# Mutating an antibody Fv against a regulator of ribonuclease activity B domain

The surface this antibody covered was made mostly of helices and neighboring loops, with acidic side chains scattered around aromatic and aliphatic patches. It belonged to a regulator of ribonuclease activity B domain-containing protein from Pseudomonadota, and the sequence used may be just one domain of it. All structures and binding outcomes here were computed, with no measurements behind them.

Target: MLRDYSQFPDDENGGVLWGMDQDGDDLEIPREMDFSVIFPSEEGALKFATQLLRDGQKVSFAPYEGNAELPWQVQAHPFMVPTHENITGYEEELAKAAKLFGGRNDGWGCVSQCALPE

Starting Fv: VH: QITLKESGPTLVKPTQTLTLTCTFSGFDSILSSPNVSWIRQPPGKALEWLALINFRGGKSNNPSLKSRLTVTKDTSKNQVVLTMTNMDPVDTATYYCARDFFFGYLGYWGQGTLVTVSS VL: DIQMTQSPSSLSTSVGDRVTITCRASQGVYRALAWYQQKPGKAPKLLIYEASKLQSGVASRFSGSGSGTDFTFTISSLQPEDVATYFCQQTYRPPYTFGQGTKLEIK

Structure prediction before any mutation:
């Protein structure tokens, strides 16, 4: 059997990473990631983004149309090897921080390398 | 502003165990459990990476030091502790803690503390 | 372990000169490489991460390039305050090893 559950645990992130591996993505290659966090107010989103910038984290900020109640998006763009531990751990830290400003996580990806259209 | 500060003894006798504490203050930081690395530098020599403890408590030690190293984290006190057993005069160095922004590069460093190992 | 070898080990040049320091990894590290400046008696300061990205607050005369095994650090026009020892570090996998350092002085 090809799936190693220690590398690709049976959870949402493990499934996504397994799918990326099966699609030919070389997961040992470090890359810039996109972690999305969405907020109900512009002020909360900007405060969150400012704190990430103080930590030296590359970020982007934009309106978000995918949720009318949470219309402000901040993305964090860390450079990492996309292991399950790195991704899940970073998501957990973002979720804790986002709560301080009314936000919540909205997923992650490697925009240009992870989302190949069929 | 994020700061890190090393504390512990500055003089240790051969064979003793060194315990160093890194205290970080980060009321500006929203990442509650940063990755922390320990690095040392013998006087006039190169930097040597010793160990890391990540945000989830996972550890990585420099294999050249075998099992002499232990790193622990007390998130309630914003502290990371390095323990190094069986100290020898060749371990005389300035010891730094540094914040690892999630992938090994070290954006924030403490001032360092010189530890001399001598009888 | 991934060994990092810097060249040269020391360098003495004049203010305004272009300075080039190289770093070679014993195996490929992609772009996972950082450069640090250390002045006497001080902790290292991160200048460049991800091979070529400038850390916030770092002067634009500093730059880095390379990927895989061969990396270059450049100061485009040396200033008196740039007298320091410079280290590379691979940030791909533990142990996150450093180069032996390059001591830079003004003639």
């Amino acid at each position: 059997m090809l799936r190693d559950y220690s590398q690709f645990p049976d959870d949402e992130n493990g499934g996504v990473l397994w799918g990326m591996d099966q699609d030919g993505d070389d997961l040992e290659i470090p890359r810039e990631m996109d972690f999305s966090v969405i907020f109900p107010s512009e002020e909360g989103a900007l405060k969150f983004a400012t704190q990430l910038l103080r930590d030296g984290q590359k970020v982007s900020f934009a309106p978000y149309e995918g949720n009318a109640e949470l219309p402000w998006q901040v993305q964090a763009h860390p450079f990492m090897v996309p292991t399950h531990e790195n991704i899940t751990g970073y998501e957990e830290e973002l979720a804790k921080a986002a709560k301080l400003f009314g936000g919540r996580n909205d997923g992650w990806g490697c925009v240009s390398q992870c989302a190949l259209p069929e | 502003q994020i700061t890190l500060k090393e504390s512990g003894p500055t003089l240790v006798k051969p064979t003793q165990t060194l315990t160093l504490t890194c205290t970080f203050s980060g009321f500006d930081s929203i990442l509650s459990s940063p990755n922390v690395s320990w690095i040392r530098q013998p006087p006039g020599k190169a930097l040597e990476w010793l160990a890391l403890i990540n945000f989830r408590g996972g550890k990585s030690n420099n294999p050249s030091l075998k099992s002499r190293l232990t790193v622990t984290k007390d998130t309630s006190k914003n502290q990371v502790v390095l323990t190094m057993t069986n100290m020898d005069p060749v371990d005389t160095a300035t010891y730094y803690c540094a914040r690892d922004f999630f992938f090994g590069y070290l954006g924030y460093w403490g001032q360092g503390t010189l530890v001399t190992v001598s009888s | 372990d991934i060994q990092m070898t810097q060249s040269p080990s020391s360098l003495s040049t004049s203010v305004g000169d272009r300075v080039t320091i190289t770093c070679r990894a014993s195996q490929g590290v992609y772009r996972a490489l950082a450069w640090y400046q250390q002045k006497p008696g001080k902790a290292p300061k991160l200048l460049i991460y991800e091979a070529s990205k400038l850390q916030s607050g770092v002067a634009s005369r500093f730059s880095g390039s390379g990927s895989g095994t061969d990396f270059t650090f450049t100061i485009s026009s040396l200033q008196p305050e740039d007298v320091a020892t410079y280290f590379c570090q691979q940030t791909y996998r533990p142990p996150y090893t450093f180069g032996q350092g390059t001591k830079l002085e003004i003639k």

Numbering is sequential along each chain and does not follow an antibody scheme.

In the starting model, heavy-chain CDR-H1 lay against the helices, with its Ile30 among target Phe48, Gln51, Leu52 and Ala97. CDR-H2 met target Glu85, Gly89 and Glu92, CDR-H3 supplied a run of phenylalanines, and the light chain covered the loops around target Pro30 and Phe79. Each candidate was made from, and compared with, the best design so far, called the parent.

## Heavy-chain leucine 31 to tyrosine and phenylalanine 55 to tryptophan

Modelled with the target, this double mutant was seemingly a weaker binder than the starting design, which stayed the parent. Heavy-chain Leu31 in CDR-H1 had rested against target Glu93, and heavy-chain Phe55 in CDR-H2 against target Gly89. Both replacements were larger and may have crowded the helix, but the candidate could not be placed reliably, and neither mutation could be blamed alone.

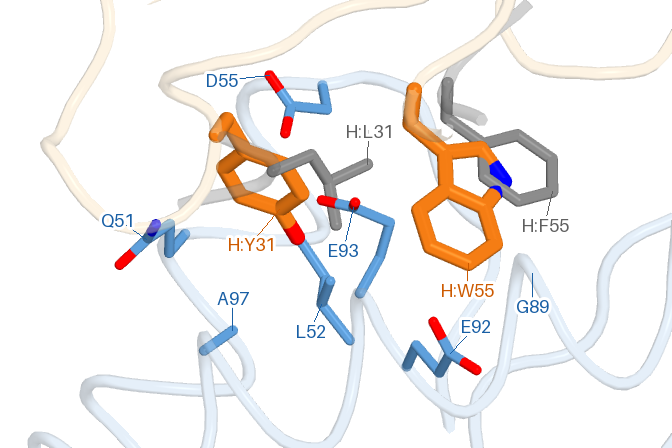
Heavy-chain leucine 31 to tyrosine and phenylalanine 55 to tryptophan near target Leu52, Asp55, Gly89 and Glu93, with old side chains gray, new ones orange and target residues blue. In every panel, a dashed line is a polar contact in that particular model; the description keeps to bonds found in a majority of the models.

## Heavy-chain phenylalanine 55 to leucine and phenylalanine 103 to asparagine

With these mutations in place, the binder was predicted to underperform the parent. Heavy-chain Phe55 had covered target Gly89, while heavy-chain Phe103 in CDR-H3 had nestled against target Phe79, Met80 and Val81. A small polar amide would plausibly suit that greasy loop poorly, though no trustworthy pose emerged to show it, and the leucine may also have contributed.

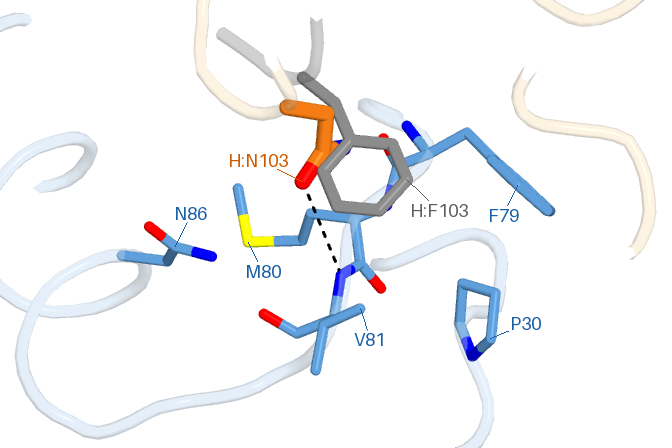
Heavy-chain phenylalanine 103 to asparagine beside target Phe79, Met80 and Val81.

## Heavy-chain aspartate 28 to glutamate and phenylalanine 101 to glutamine

This candidate's predicted grip on the target was looser than the parent's. Heavy-chain Asp28 in CDR-H1 had formed a salt bridge with target Arg54, and heavy-chain Phe101 in CDR-H3 had leaned on target Asp55 and Gln57. Glutamate kept the charge on a longer arm, while glutamine gave up a flat packing surface. The modelled complex was too uncertain to show what either did.

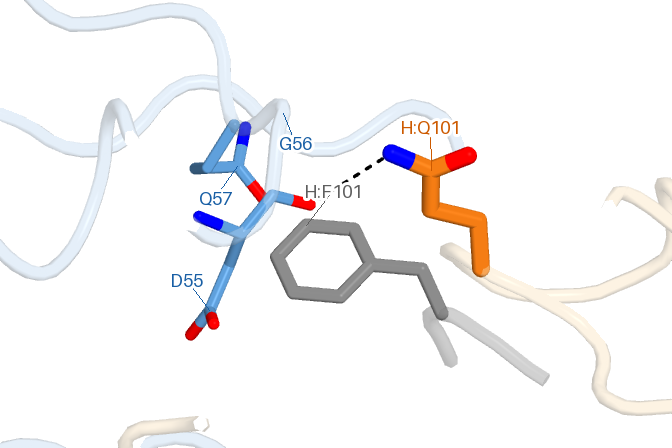
Heavy-chain phenylalanine 101 to glutamine beside target Asp55, Gly56 and Gln57.

## Heavy-chain phenylalanine 55 to histidine and light-chain glutamate 50 to valine

The computed interface after these mutations was plausibly less stable. Histidine put a smaller, more polar ring where heavy-chain Phe55 had met target Gly89. Valine shortened light-chain Glu50 in CDR-L2, which had lain against target Phe79. Lost packing at either site was possible, but without a dependable pose the cause stayed open.

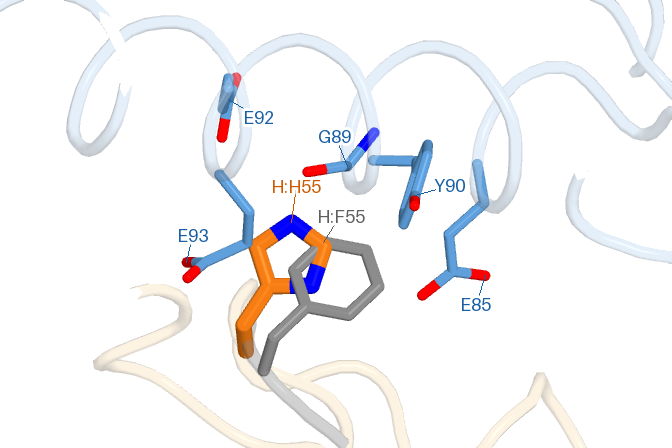
Heavy-chain phenylalanine 55 to histidine near target Gly89, Tyr90 and Glu93.

## Heavy-chain leucine 31 to phenylalanine and light-chain arginine 93 to lysine

Together, these mutations made predicted binding stronger, and both were carried forward. Heavy-chain Phe31 contacted target Asp55, whereas the leucine had contacted target Glu93. Light-chain Lys93 in CDR-L3 lost the arginine's salt bridge with target Glu28 and found no steady partner.

The surroundings shifted too. Heavy-chain Phe102 left target Met80 and Asn86 for Gly56, heavy-chain Phe103 reached target Tyr90, and light-chain Arg31 met target Phe79. Heavy-chain Arg99 lost its salt bridge with target Asp55. Better packing may have outweighed the lost charge pairs, but neither mutation was tested alone.

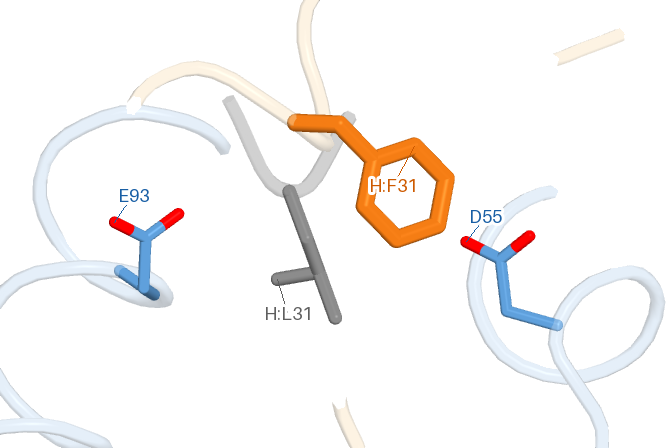
Heavy-chain leucine 31 to phenylalanine with target Asp55 and Glu93.

## Heavy-chain asparagine 54 to lysine

The predicted effect of this CDR-H2 mutation was unfavorable, so it was dropped. The asparagine's hydrogen bond to target Glu85 became a salt bridge, and heavy-chain Phe102 traded target Gly56 for Tyr90. A new charge pair does not guarantee a gain: stripping water from a lysine and restraining its long chain may have cost more than the bridge returned.

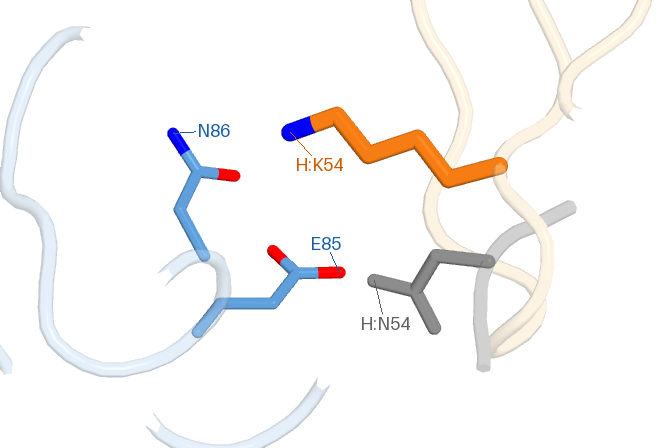
Heavy-chain asparagine 54 to lysine with target Glu85 and Asn86.

## Heavy-chain phenylalanine 55 to methionine

The methionine variant, modelled in the complex, appeared to be a stronger binder and became the parent. Heavy-chain Met55 touched target Gly89, Tyr90 and Glu93, just as the phenylalanine had by then. The gains came elsewhere: heavy-chain Arg56 added a salt bridge with target Glu85 and contact with target Thr88, and light-chain Lys93 paired with target Glu28. A flexible, unbranched side chain probably let CDR-H2 settle against the helix better than a rigid ring did.

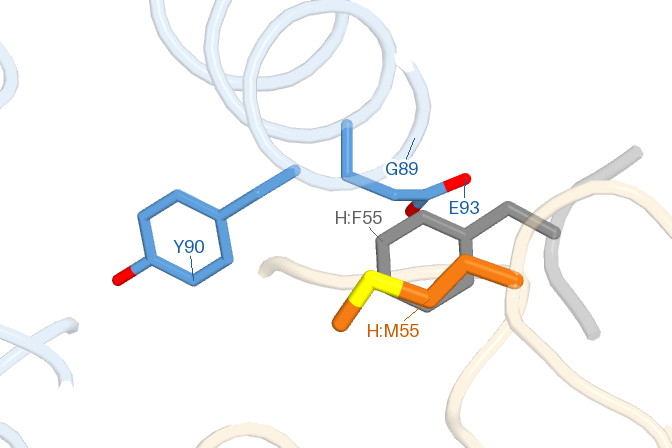
Heavy-chain phenylalanine 55 to methionine with target Gly89, Tyr90 and Glu93.

## Heavy-chain aspartate 28 to glutamate and methionine 55 to phenylalanine

Carrying this pair, the binder was predicted to fall short of the parent. Heavy-chain Glu28 kept the salt bridge with target Arg54, but the restored ring missed target Tyr90. Heavy-chain Arg56 let go of target Glu85, and the backbone hydrogen bond between heavy-chain Ser33 and target Glu93 disappeared. Those losses suggested trouble at heavy-chain position 55, without clearing the glutamate.

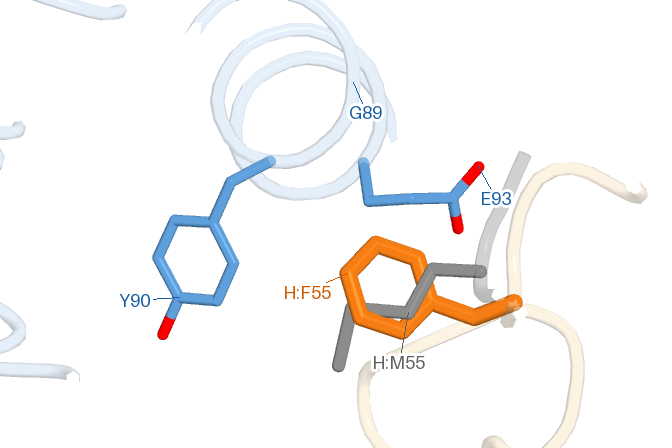
Heavy-chain methionine 55 to phenylalanine with target Gly89, Tyr90 and Glu93, the old binder laid onto the new pose.

## Heavy-chain phenylalanine 103 to tryptophan

This variant's computed hold on the target was far looser than the parent's. Heavy-chain Phe103 had fitted among target Met80, Asn86 and Tyr90, and of these the tryptophan retained only Met80. The larger indole was presumably a poor fit for the space between loop and helix.

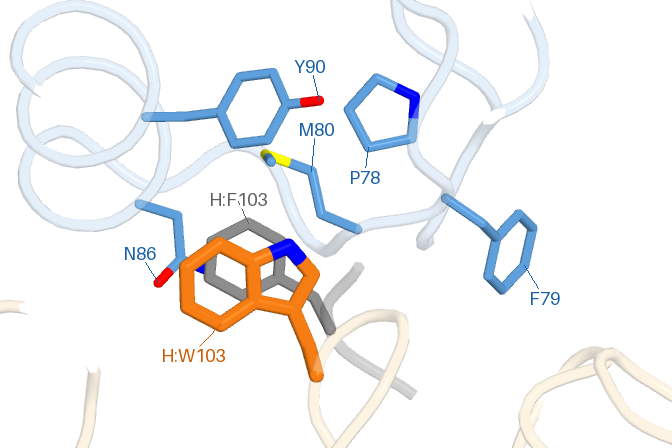
Heavy-chain phenylalanine 103 to tryptophan near target Phe79, Met80, Asn86 and Tyr90.

## Heavy-chain serine 33 to isoleucine

After this CDR-H1 mutation, the interface was expected to be less stable. The serine had made a backbone hydrogen bond with target Glu93, which the isoleucine only grazed. Heavy-chain Met55, Phe102 and Phe103 also lost target Gly89, Gly56 and Tyr90, respectively. Even a backbone bond can depend on the side chain, and a bulky, branched one may have displaced the neighboring loops.

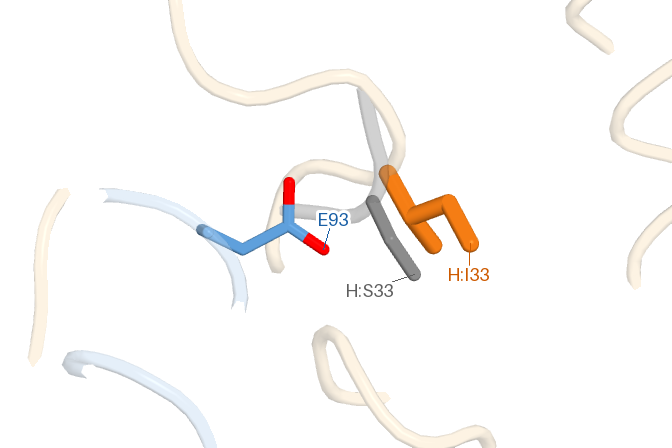
Heavy-chain serine 33 to isoleucine with target Glu93.

## Heavy-chain glycine 58 to arginine

This CDR-H2 mutation left predicted binding about the same and was not kept. The glycine had only brushed target Glu85, while the arginine lay against it without forming a salt bridge. Heavy-chain Asn54 and Arg56 were already close to that glutamate, so another partner may have had little to add.

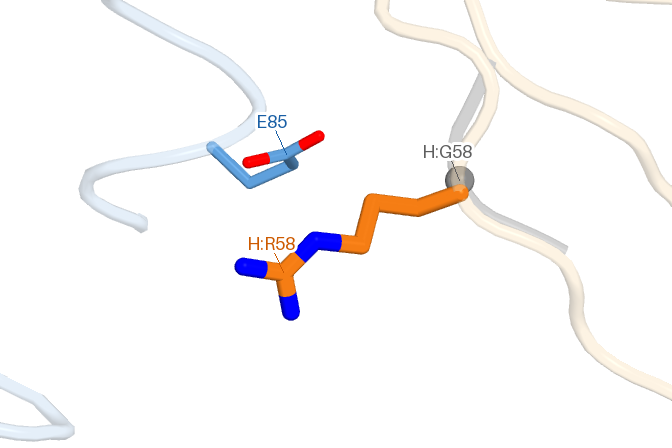
Heavy-chain glycine 58 to arginine with target Glu85.

## Heavy-chain tyrosine 105 to proline

The computed effect on binding was favorable, and the proline joined the parent. Neither residue at this CDR-H3 position touched the target steadily, so contacts did not explain the gain. Proline restricts the backbone and might have steadied the loop carrying heavy-chain Phe102 and Phe103.

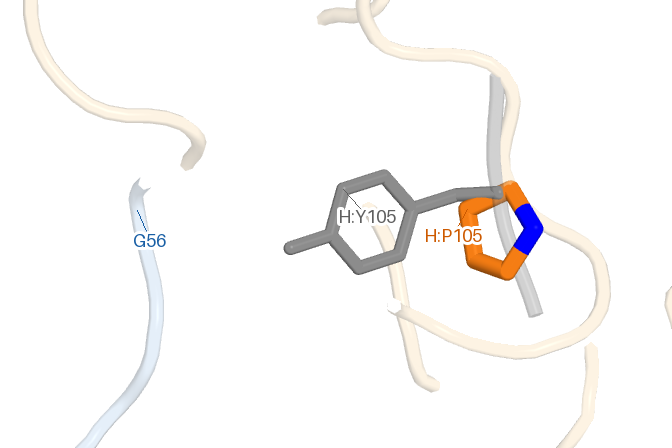
Heavy-chain tyrosine 105 to proline, shown with target Gly56.

## Heavy-chain methionine 55 to phenylalanine

Modelled on the proline-bearing parent, this reversion looked like a far weaker binder. The ring kept target Gly89 but lost Tyr90 and Glu93. Heavy-chain Ser33 lost its backbone hydrogen bond with target Glu93, and heavy-chain Arg56 lost both its salt bridge with target Glu85 and its contact with target Thr88. As a single mutation, it supported the idea that methionine helped its neighbors reach the helix.

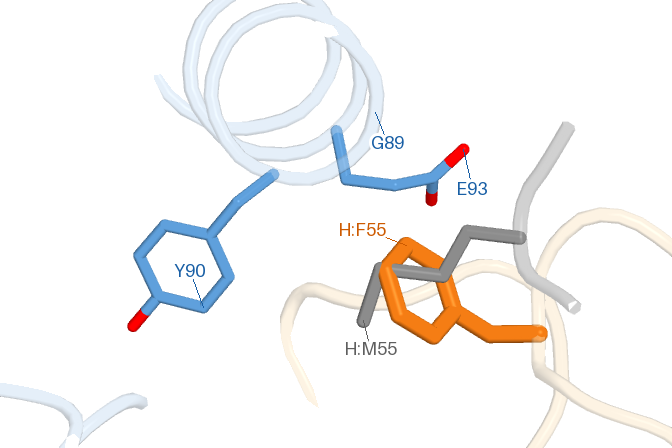
Heavy-chain methionine 55 to phenylalanine beside target Gly89, Tyr90 and Glu93.

## Heavy-chain methionine 55 to phenylalanine and light-chain tyrosine 96 to tryptophan

With both in place, the binder was predicted to trail the parent by a wide margin. This time heavy-chain Phe55 retained target Gly89, Tyr90 and Glu93, and light-chain position 96 in CDR-L3 had no steady target contact before or after. However, heavy-chain Ser32, Ser33 and Asn54 lost their hydrogen bonds with target Lys96, Glu93 and Glu85, respectively, and light-chain Glu50 approached the like-charged target Glu32. The tryptophan did not rescue the reversion, which again seemed to disturb nearby polar contacts.

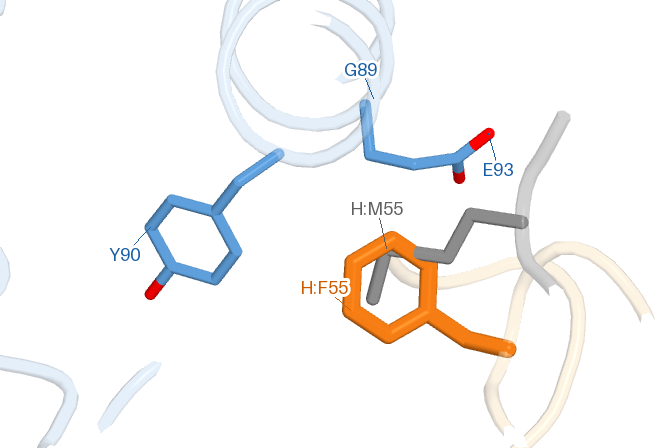
Heavy-chain methionine 55 to phenylalanine, shown with target Gly89, Tyr90 and Glu93.

## Heavy-chain methionine 55 to glutamate

This candidate's predicted grip was much looser than the parent's. The glutamate lost target Gly89 and Tyr90 and touched only Glu93. Heavy-chain Ser33 lost its bond with target Glu93, and heavy-chain Arg56 and Phe102 stopped packing against target Glu85 and Gln57, respectively, although heavy-chain Phe101 gained target Asp55. Glutamate has roughly methionine's length, so the likely problem was a negative charge facing an acidic helix.

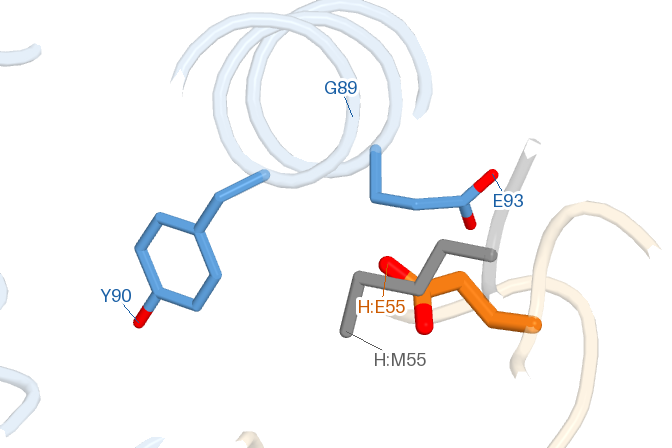
Heavy-chain methionine 55 to glutamate with target Gly89, Tyr90 and Glu93.

## Heavy-chain phenylalanine 31 to asparagine

This mutation made predicted binding far weaker, and the parent stood. Heavy-chain Phe31 had by then settled against target Leu52 and Glu93, spanning the helices. A short polar side chain probably could not replace that packing, though the candidate gave no reliable pose to confirm it.

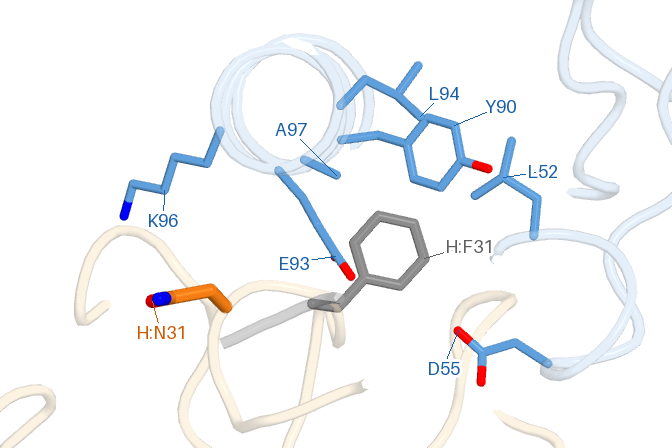
Heavy-chain phenylalanine 31 to asparagine near target Leu52, Asp55, Tyr90 and Glu93.

## The resulting Fv

The best design combined heavy-chain leucine 31 to phenylalanine, phenylalanine 55 to methionine and tyrosine 105 to proline with light-chain arginine 93 to lysine. It was predicted to bind far better than the start, and its interface was modelled with confidence.

Final Fv: VH: QITLKESGPTLVKPTQTLTLTCTFSGFDSIFSSPNVSWIRQPPGKALEWLALINMRGGKSNNPSLKSRLTVTKDTSKNQVVLTMTNMDPVDTATYYCARDFFFGPLGYWGQGTLVTVSS VL: DIQMTQSPSSLSTSVGDRVTITCRASQGVYRALAWYQQKPGKAPKLLIYEASKLQSGVASRFSGSGSGTDFTFTISSLQPEDVATYFCQQTYKPPYTFGQGTKLEIK

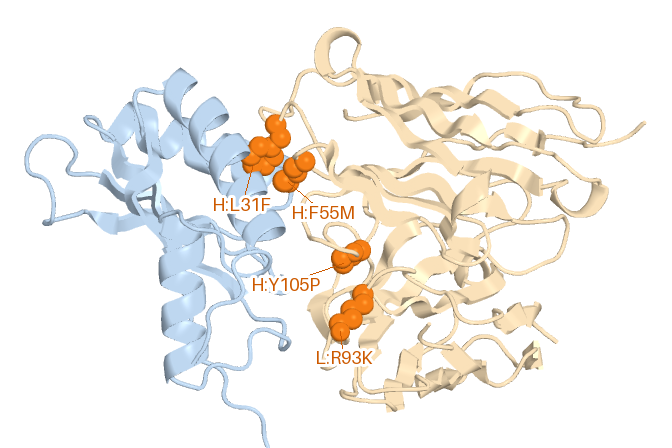
The whole final complex, with the target pale blue, the binder pale orange and side chains that differ from the start as orange spheres.

## What this target wants from a binder

The predictions favored closely fitted hydrophobic side chains on the heavy chain: phenylalanine at 31 against target Leu52 and Glu93, flexible methionine at 55 over target Gly89 and Tyr90, and phenylalanine at 103 between target Met80 and Tyr90. Around these, they favored small heavy-chain Ser33 at target Glu93 and neutral heavy-chain Asn54 at target Glu85, with heavy-chain Arg56 free to pair with target Glu85 and Glu92. Heavy-chain Pro105 helped without steady contact.

Heavy-chain Ile30 and Phe102 and light-chain Tyr30 and Tyr92 supplied further packing but were never varied. Light-chain Lys93 paired with target Glu28, though its own contribution was never isolated.

On the heavy chain, the predictions argued against tryptophan at 103, isoleucine at 33, lysine at 54, asparagine at 31, and phenylalanine or glutamate at 55. Tryptophan, leucine and histidine at 55 and tyrosine at 31 lost only in double mutants, so the case against them was weaker. Although the surface was acidic, extra positive charge near target Glu85 brought no predicted gain, and the models favored side chains that fitted while leaving the neighboring hydrogen bonds intact.